A binder for this site on a MazG-like nucleotide pyrophosphohydrolase has to cover a largely helical surface of mixed chemistry. Alanine, valine and leucine side chains are interspersed with acidic and basic ones, so burying the nonpolar area risks taking water away from a charge without offering it a partner.

Target sequence: MSTVEERFELAKGAVEAVAKVTKDMHAIGVYDEPEYKAAAVLLITLTRAMVVLDPEKTREYSKESLEAAKTDILAQRPELASLFDGKGLGQYL

Starting design, a 79-residue minibinder with three helices: MPLNVVNSLIKGGDSSKPPPDLSKELKAIKKRFEEFIDRYKKAIKEGNLPEGEKVFYQIIIEHTQELKNVVKEAIKNLD

A model of the two together, with the target as the first chain:
Amino acid sequence: MSTVEERFELAKGAVEAVAKVTKDMHAIGVYDEPEYKAAAVLLITLTRAMVVLDPEKTREYSKESLEAAKTDILAQRPELASLFDGKGLGQYL
Amino acid sequence: MPLNVVNSLIKGGDSSKPPPDLSKELKAIKKRFEEFIDRYKKAIKEGNLPEGEKVFYQIIIEHTQELKNVVKEAIKNLD
């Protein structure tokens, strides 16, 4: 059984892995709507796990790391901005 | 994630909810990635695609499989 802190670090590691994959997809020109959207949804979902586990550490992490990932996604797909407004994600799944 | 969105997630009351919402959302995302992978594999199998396009689709499959693996580990370890 994992502690809260261990689960936080696992969620953060997952966020970093998703961010790396989306950067690699972007580099080869893969920013088509379906898989890139699903990756953005995954990023947000894992960030919610981080919020539940440690809100203050999530806030500090998000200032720089998650803003960079968001900027990269929105540079290619500005219509996805609503994913980052906290509204429901069902329309993208 | 902008600070205002993170603050909204913290203050929204849903942060006190148990993990079942997380597990359901992760499973839906995993299913979506499986559908994408199947679609690309089918296009490779059924199409008379140029070799360069087959390589491109295979790279997409590999990246999408990596995302699916992240989701699988999250379901296992965060629930």
């Amino acid at each position: 059984m994992s502690t809260v802190e261990e689960r936080f670090e696992l969620a953060k590691g997952a966020v970093e892995a998703v961010a790396k994959v989306t950067k690699d997809m972007h580099a080869i020109g893969v920013y088509d709507e379906p898989e890139y959207k699903a990756a953005a949804v995954l990023l947000i979902t894992l960030t919610r796990a981080m919020v539940v586990l440690d809100p203050e550490k999530t806030r500090e992490y998000s200032k720089e790391s998650l803003e960079a990932a968001k900027t990269d996604i929105l540079a290619q797909r500005p219509e996805l901005a609503s994913l980052f407004d906290g509204k429901g994600l069902g329309q993208y799944l | 994630m902008p600070l205002n969105v993170v603050n909204s997630l913290i203050k929204g009351g849903d942060s006190s909810k148990p993990p079942p919402d997380l597990s359901k959302e992760l499973k839906a995302i995993k299913k979506r990635f499986e559908e994408f992978i199947d679609r690309y594999k089918k296009a490779i199998k059924e199409g008379n695609l140029p070799e360069g396009e087959k390589v491109f689709y295979q790279i997409i499959i590999e990246h999408t499989q990596e995302l699916k693996n992240v989701v699988k580990e999250a379901i296992k370890n965060l629930d």

Every structure and outcome here is a computer model's estimate, and none comes from an experiment. Mutations are always in the binder, and each variant is built on and compared with the reference, meaning the best design up to that point.

L3P+R32T changes Leu3 in the binder's first helix, which touches target Lys63, and Arg32 in its second helix, which touches target Leu93. The pair is computed to be unfavorable. Pro3 meets target Ser62 and Leu66, Thr32 only grazes target Ala38, and binder Ile29 and Phe36 each give up some contact. Proline may disturb the helix, or threonine may be too short, but the effects cannot be separated.

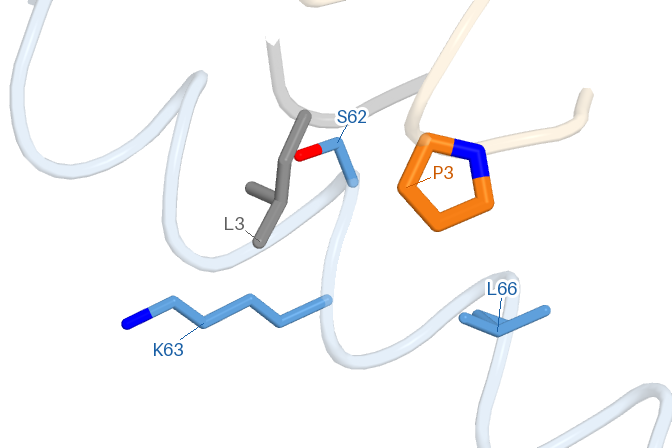
L3P near target Ser62, Lys63 and Leu66, with the old side chain gray, the new one orange and target residues blue. The close-ups each come from a single predicted structure, whose polar contacts are dashed; a bond that most other predictions lack is treated as absent in the text.

L26Q replaces a second-helix leucine that lightly brushes target Leu42, Thr45 and Leu46. Predicted binding is greatly reduced, and the model cannot place the binder reliably. An amide probably finds too few hydrogen-bond partners in this mostly nonpolar spot.

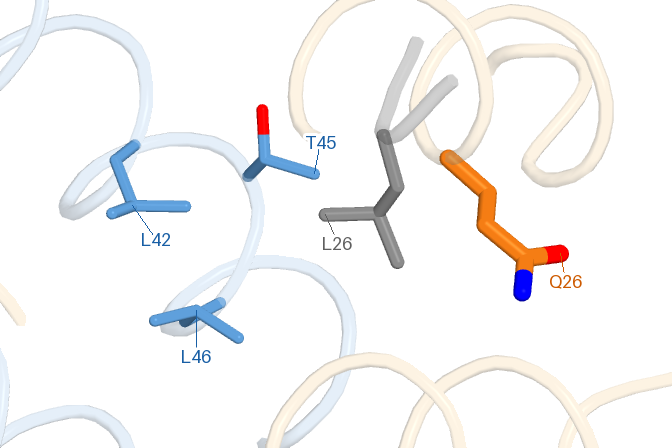
L26Q with target Leu42, Thr45 and Leu46.

P2D alters the binder's N-terminal loop, where Pro2 rests against target Lys70. Predicted binding is essentially unchanged. Asp2 forms no lasting contact, while binder Met1 and Leu9 leave target Ile44 and Arg48, respectively. These contacts appear to contribute little.

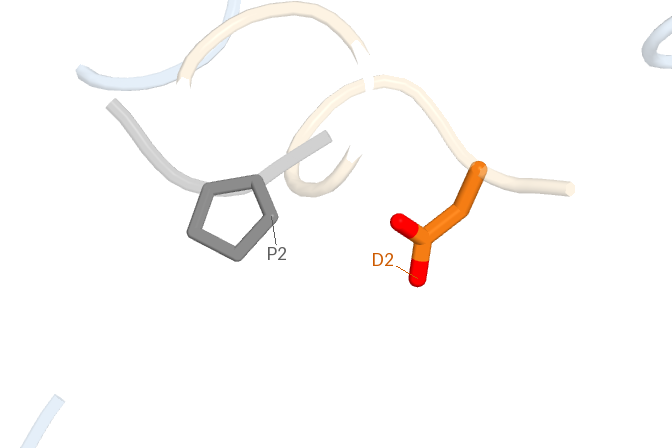
P2D, with no target residue close enough to be drawn.

In L67F, the mutated residue is a third-helix leucine lying against target Val18 and Val21. The change is expected to reduce affinity sharply, and no dependable binding mode emerges. A rigid aromatic ring may not fit a space that suits a branched aliphatic side chain.

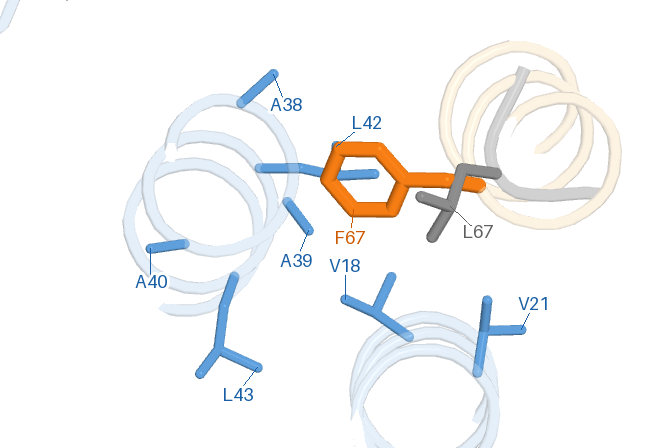
L67F among target residues including Val18, Val21, Ala39 and Leu42.

F33M removes a second-helix ring that sits on target Ala38 and Leu42. It is computed to be unfavorable, and the binder's placement becomes uncertain. Methionine is also nonpolar, so the broad, rigid shape of phenylalanine is probably what counts.

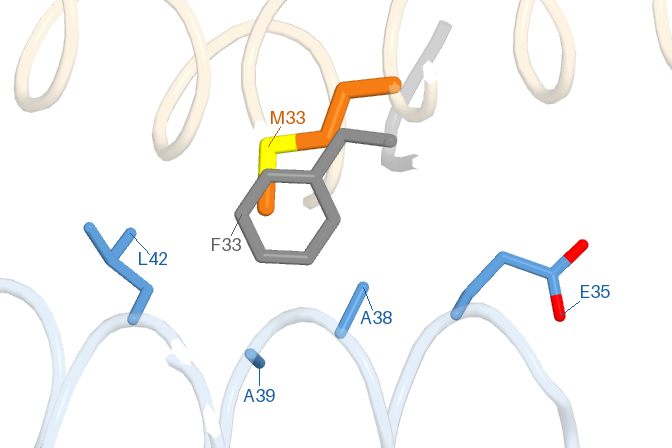
F33M with target Glu35, Ala38, Ala39 and Leu42.

L3V shortens binder Leu3, the neighbor of target Lys63. Predicted binding stays about level. Val3 touches target Leu66 instead, apparently trading one modest contact for another.

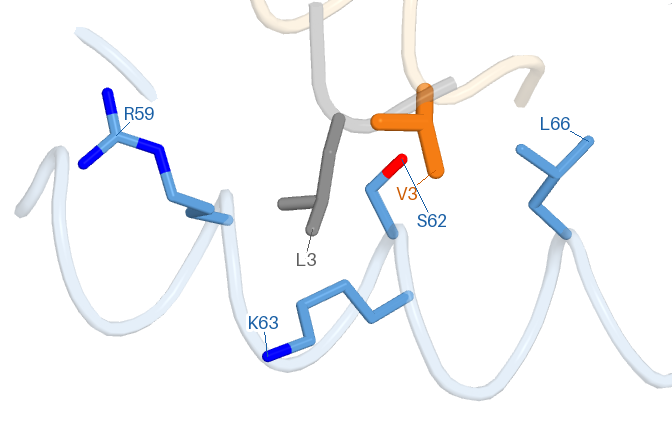
L3V with target Arg59, Ser62, Lys63 and Leu66.

I59V trims a third-helix isoleucine that meets target Ile28. No appreciable effect on affinity is expected. Val59 still reaches Ile28, which suggests the extra carbon is dispensable, although binder Met1 loses touch with target Ile44.

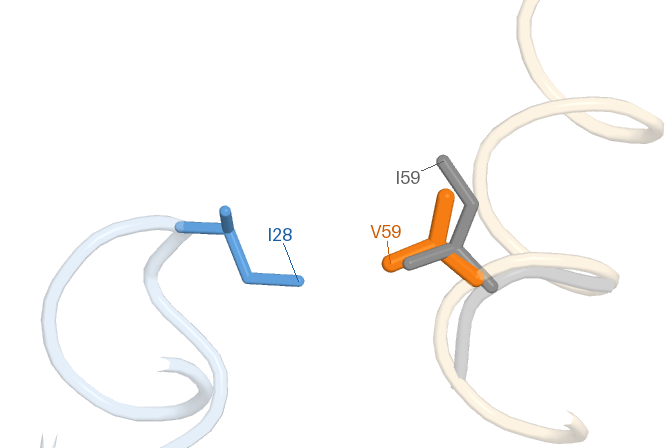
I59V beside target Ile28.

E66F swaps out a third-helix glutamate lying against target Val21. The mutation is computed to be strongly unfavorable, leaving no trustworthy model of the complex. The contacts do not explain this, since a ring might seem a good partner for valine. Glutamate may suit a partly exposed position by touching the target with its methylenes while its charge stays in water.

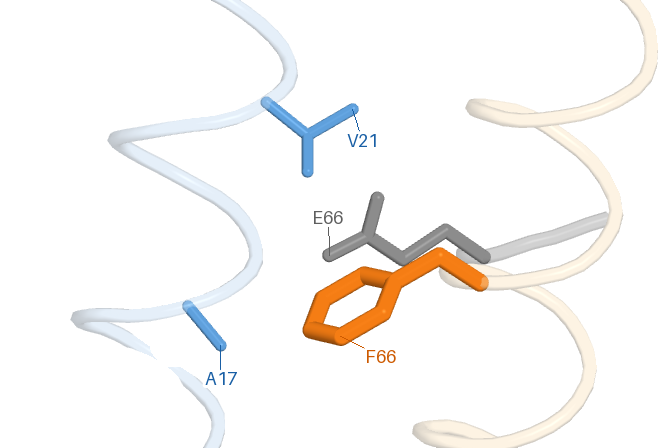
E66F with target Ala17 and Val21.

L22I+V71A combines changes at Leu22 in the second helix, which touches target Ala49, and Val71 in the third, which touches target Leu42. Predicted binding is improved, and this variant becomes the reference. Ile22 reaches target Arg48 as well as Ala49, while Ala71 only skims Leu42. A backbone hydrogen bond appears between binder Asn77 and target Arg7, although binder Phe36 and Leu78 lose contacts. The helices may settle more comfortably, but neither mutation can be credited alone.

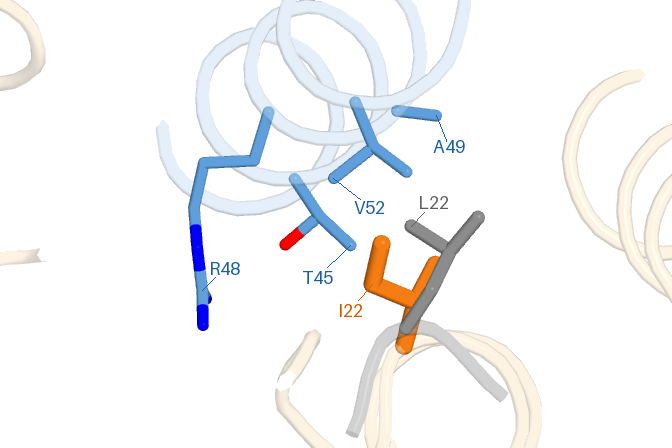
L22I with target Thr45, Arg48, Ala49 and Val52.

L3F enlarges binder Leu3, which in the new reference lies against target Ser62. It is expected to enhance affinity and is carried forward. Phe3 reaches target Glu67 and Lys70, and binder Val5, Val6 and Glu25 gain contacts with target Phe84, Arg59 and Leu93, respectively. The hydrogen bond from binder Asn77 disappears. Since valine makes little difference here, the gain may come from the ring's greater reach along the target helix.

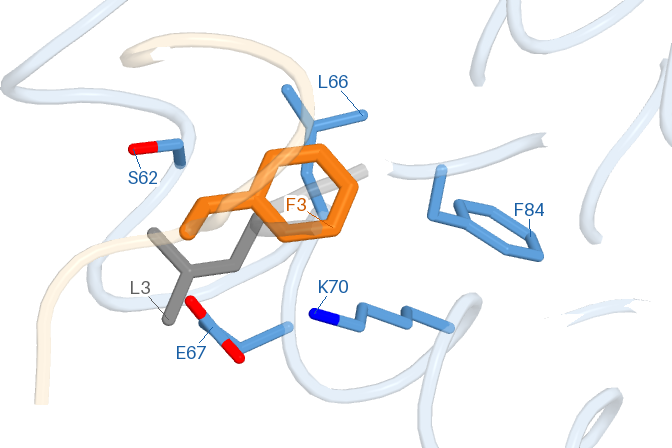
L3F with target Ser62, Leu66, Glu67, Lys70 and Phe84.

N77D puts a charge near the end of the third helix, where Asn77 touches target Leu10. Predicted binding is reduced. Asp77 keeps that contact, and binder Pro2 gains target Phe84, but binder Val6 leaves target Arg59 and binder Tyr40 loses a hydrogen bond to target Glu33. A carboxylate is probably costlier than an amide to hold beside leucine.

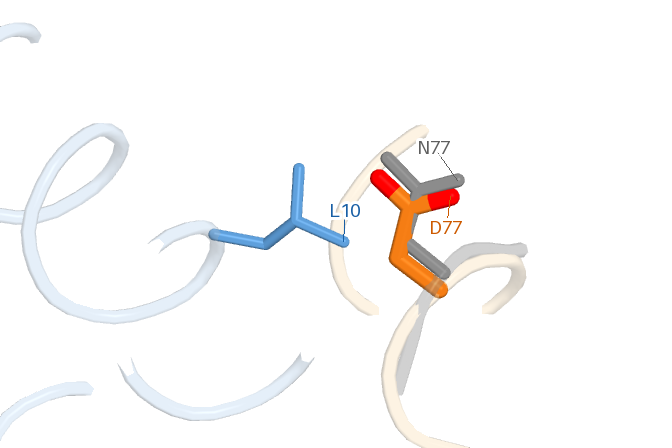
N77D beside target Leu10.

F36L acts on a second-helix phenylalanine touching target Pro34, Glu35 and Tyr92. The mutation is computed to be favorable and joins the reference. Leu36 retains only Pro34, and a few contacts fade elsewhere, but new hydrogen bonds link binder Arg32 to the backbone of target Tyr92, binder Tyr40 to target Asp32, and binder Thr64 to target Glu35. The smaller side chain may let these polar groups approach each other.

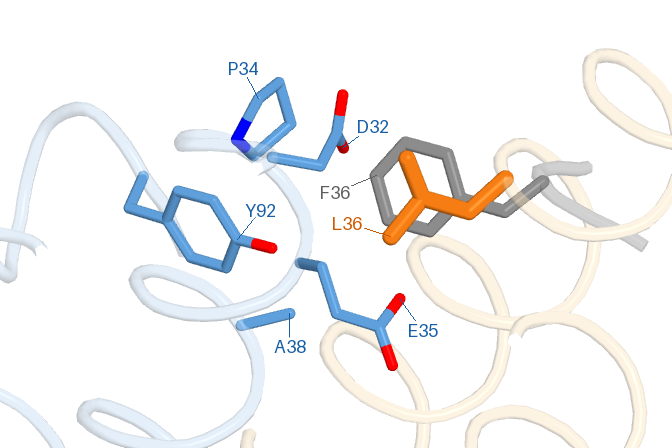
F36L with target Asp32, Pro34, Glu35, Ala38 and Tyr92.

M1N+N77D changes both ends of the binder: Met1, in faint contact with target Glu67 and Lys70, and Asn77, against target Leu10. Predicted binding is much reduced. Asn1 hydrogen-bonds to the backbone of target Phe84 and Asp85, Asp77 stays on Leu10, and the first helix rearranges its contacts. N77D is already unfavorable alone on the previous reference, so the share due to M1N is uncertain. New hydrogen bonds evidently do not guarantee a better prediction.

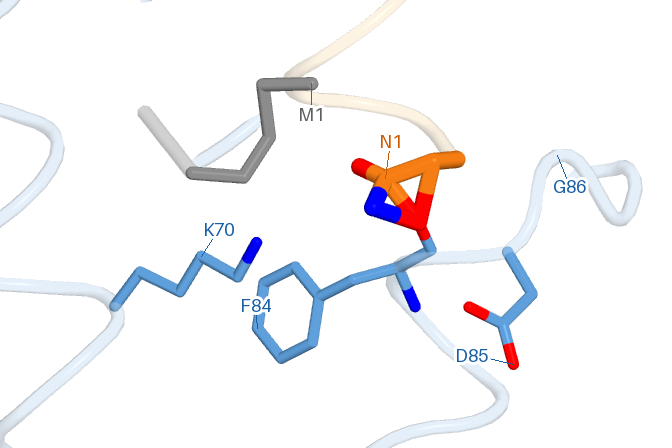
M1N with target Lys70, Phe84, Asp85 and Gly86.

L26H returns to binder Leu26, now resting on target Thr45. A large loss of affinity is expected, and the model finds no convincing placement. Histidine and glutamine differ in shape but are both polar, which supports the inference that this position needs a nonpolar side chain.

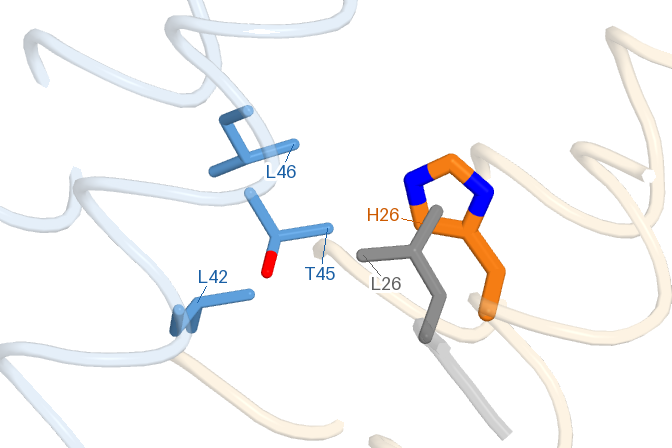
L26H with target Leu42, Thr45 and Leu46.

I60R replaces a third-helix isoleucine that touches target Val30. Predicted binding is improved, and the variant takes over as the reference. Arg60 keeps the Val30 contact and forms salt bridges with target Glu33 and Glu35. Binder Leu36 and Tyr40 also close in on Glu35, while binder Arg32 loses its hydrogen bond to target Tyr92. Arginine probably suits this boundary because its hydrocarbon stem covers the valine while its positive tip reaches the acids.

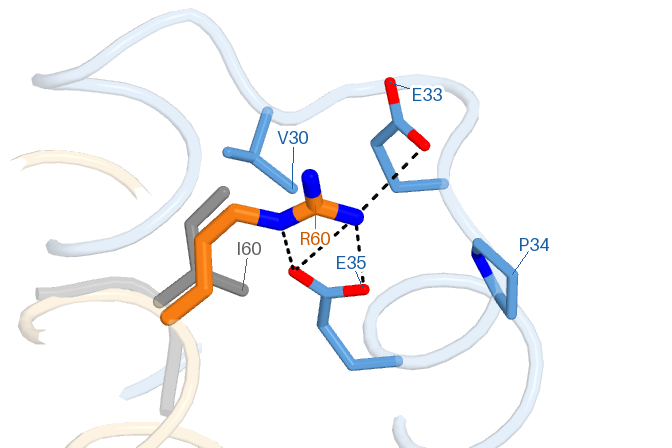
I60R with target Val30, Glu33, Pro34 and Glu35.

H63N shrinks a third-helix histidine that spans target Val21, Asp24, Met25 and Ile28. The change is computed to be roughly neutral. Asn63 keeps only Val21 and Met25, and binder Phe56 and Met1 drift from target Ile28 and Ile44, respectively. Full coverage of this patch seems unnecessary.

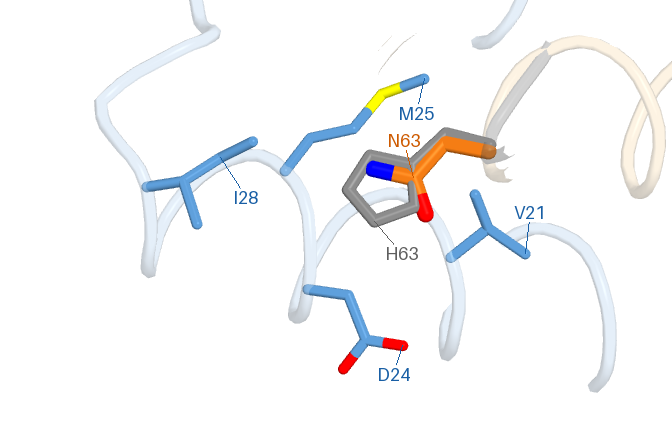
H63N with target Val21, Asp24, Met25 and Ile28.

H63Y puts a larger ring in place of the same histidine, over target Val21, Asp24, Met25 and Ile28. Predicted binding is about the same. Tyr63 preserves those contacts, but binder Phe56 and Ile59 both lose Ile28. The position appears to tolerate a range of sizes without rewarding bulk.

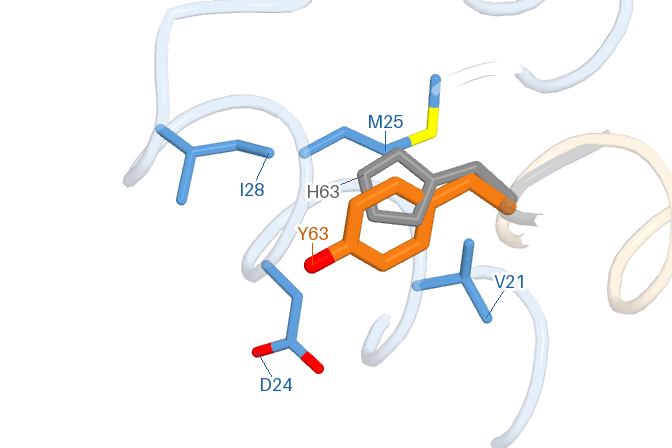
H63Y with target Val21, Asp24, Met25 and Ile28.

L36K+A74F changes binder Leu36, against target Pro34 and Glu35, and third-helix Ala74, which just reaches target Leu46. The combination is computed to be highly unfavorable. Lys36 hardly meets Glu35, while Phe74 presses against target Leu10, Ala11, Leu46 and Ala49. The binder shifts, losing contacts made by its Glu25, Tyr40 and Phe56. The ring may wedge the helices apart, though the lysine could also be responsible.

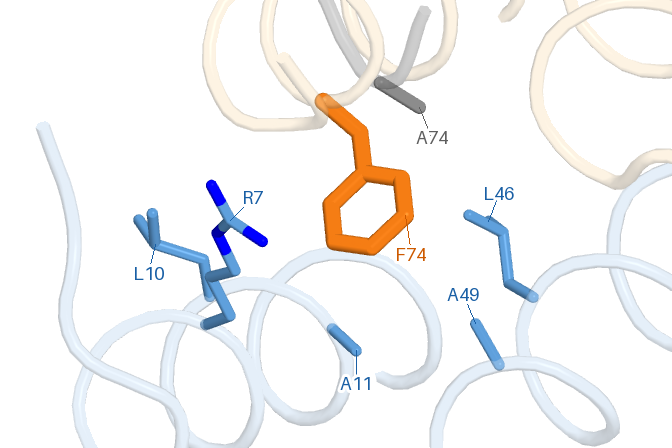
A74F with target Arg7, Leu10, Ala11, Leu46 and Ala49.

The best design overall carries L3F+L22I+F36L+I60R+V71A. Its predicted binding is greatly improved over the starting design, and its interface is modelled with confidence.

Final sequence: MPFNVVNSLIKGGDSSKPPPDISKELKAIKKRFEELIDRYKKAIKEGNLPEGEKVFYQIRIEHTQELKNVAKEAIKNLD

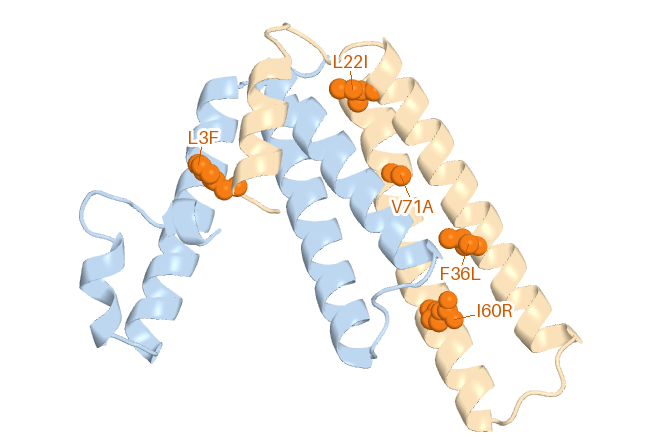
The final complex, with the target pale blue, the binder pale orange and side chains that differ from the start shown as orange spheres.

The predictions favor a closely fitted nonpolar core on the binder's second and third helices. Binder Leu26, Ile29 and Phe33 cover the target stretch from Ala38 to Thr45, while binder Leu67 lies against target Val18, Val21, Met25 and Ala39. Of the side chains tried, leucine is preferred at binder positions 26 and 67, and phenylalanine at 33. Ile22 and Ala71 are favored as a pair.

Around that core, the predictions favor complementary charge and suitable size. Binder Arg60 pairs with target Glu33 and Glu35, and binder Asp21 and Glu25 pair with target Arg48, though the latter salt bridges are not tested by mutation. Leucine does better than phenylalanine at binder position 36, whereas phenylalanine does better than leucine at 3. Positions 2, 59 and 63 accept the replacements tried.

The changes to avoid in the binder, on these predictions, are polar side chains at 26, methionine at 33, phenylalanine at 66 or 67, and aspartate at 77. L3P+R32T and L36K+A74F are also disfavored, although the cost cannot be assigned within either pair.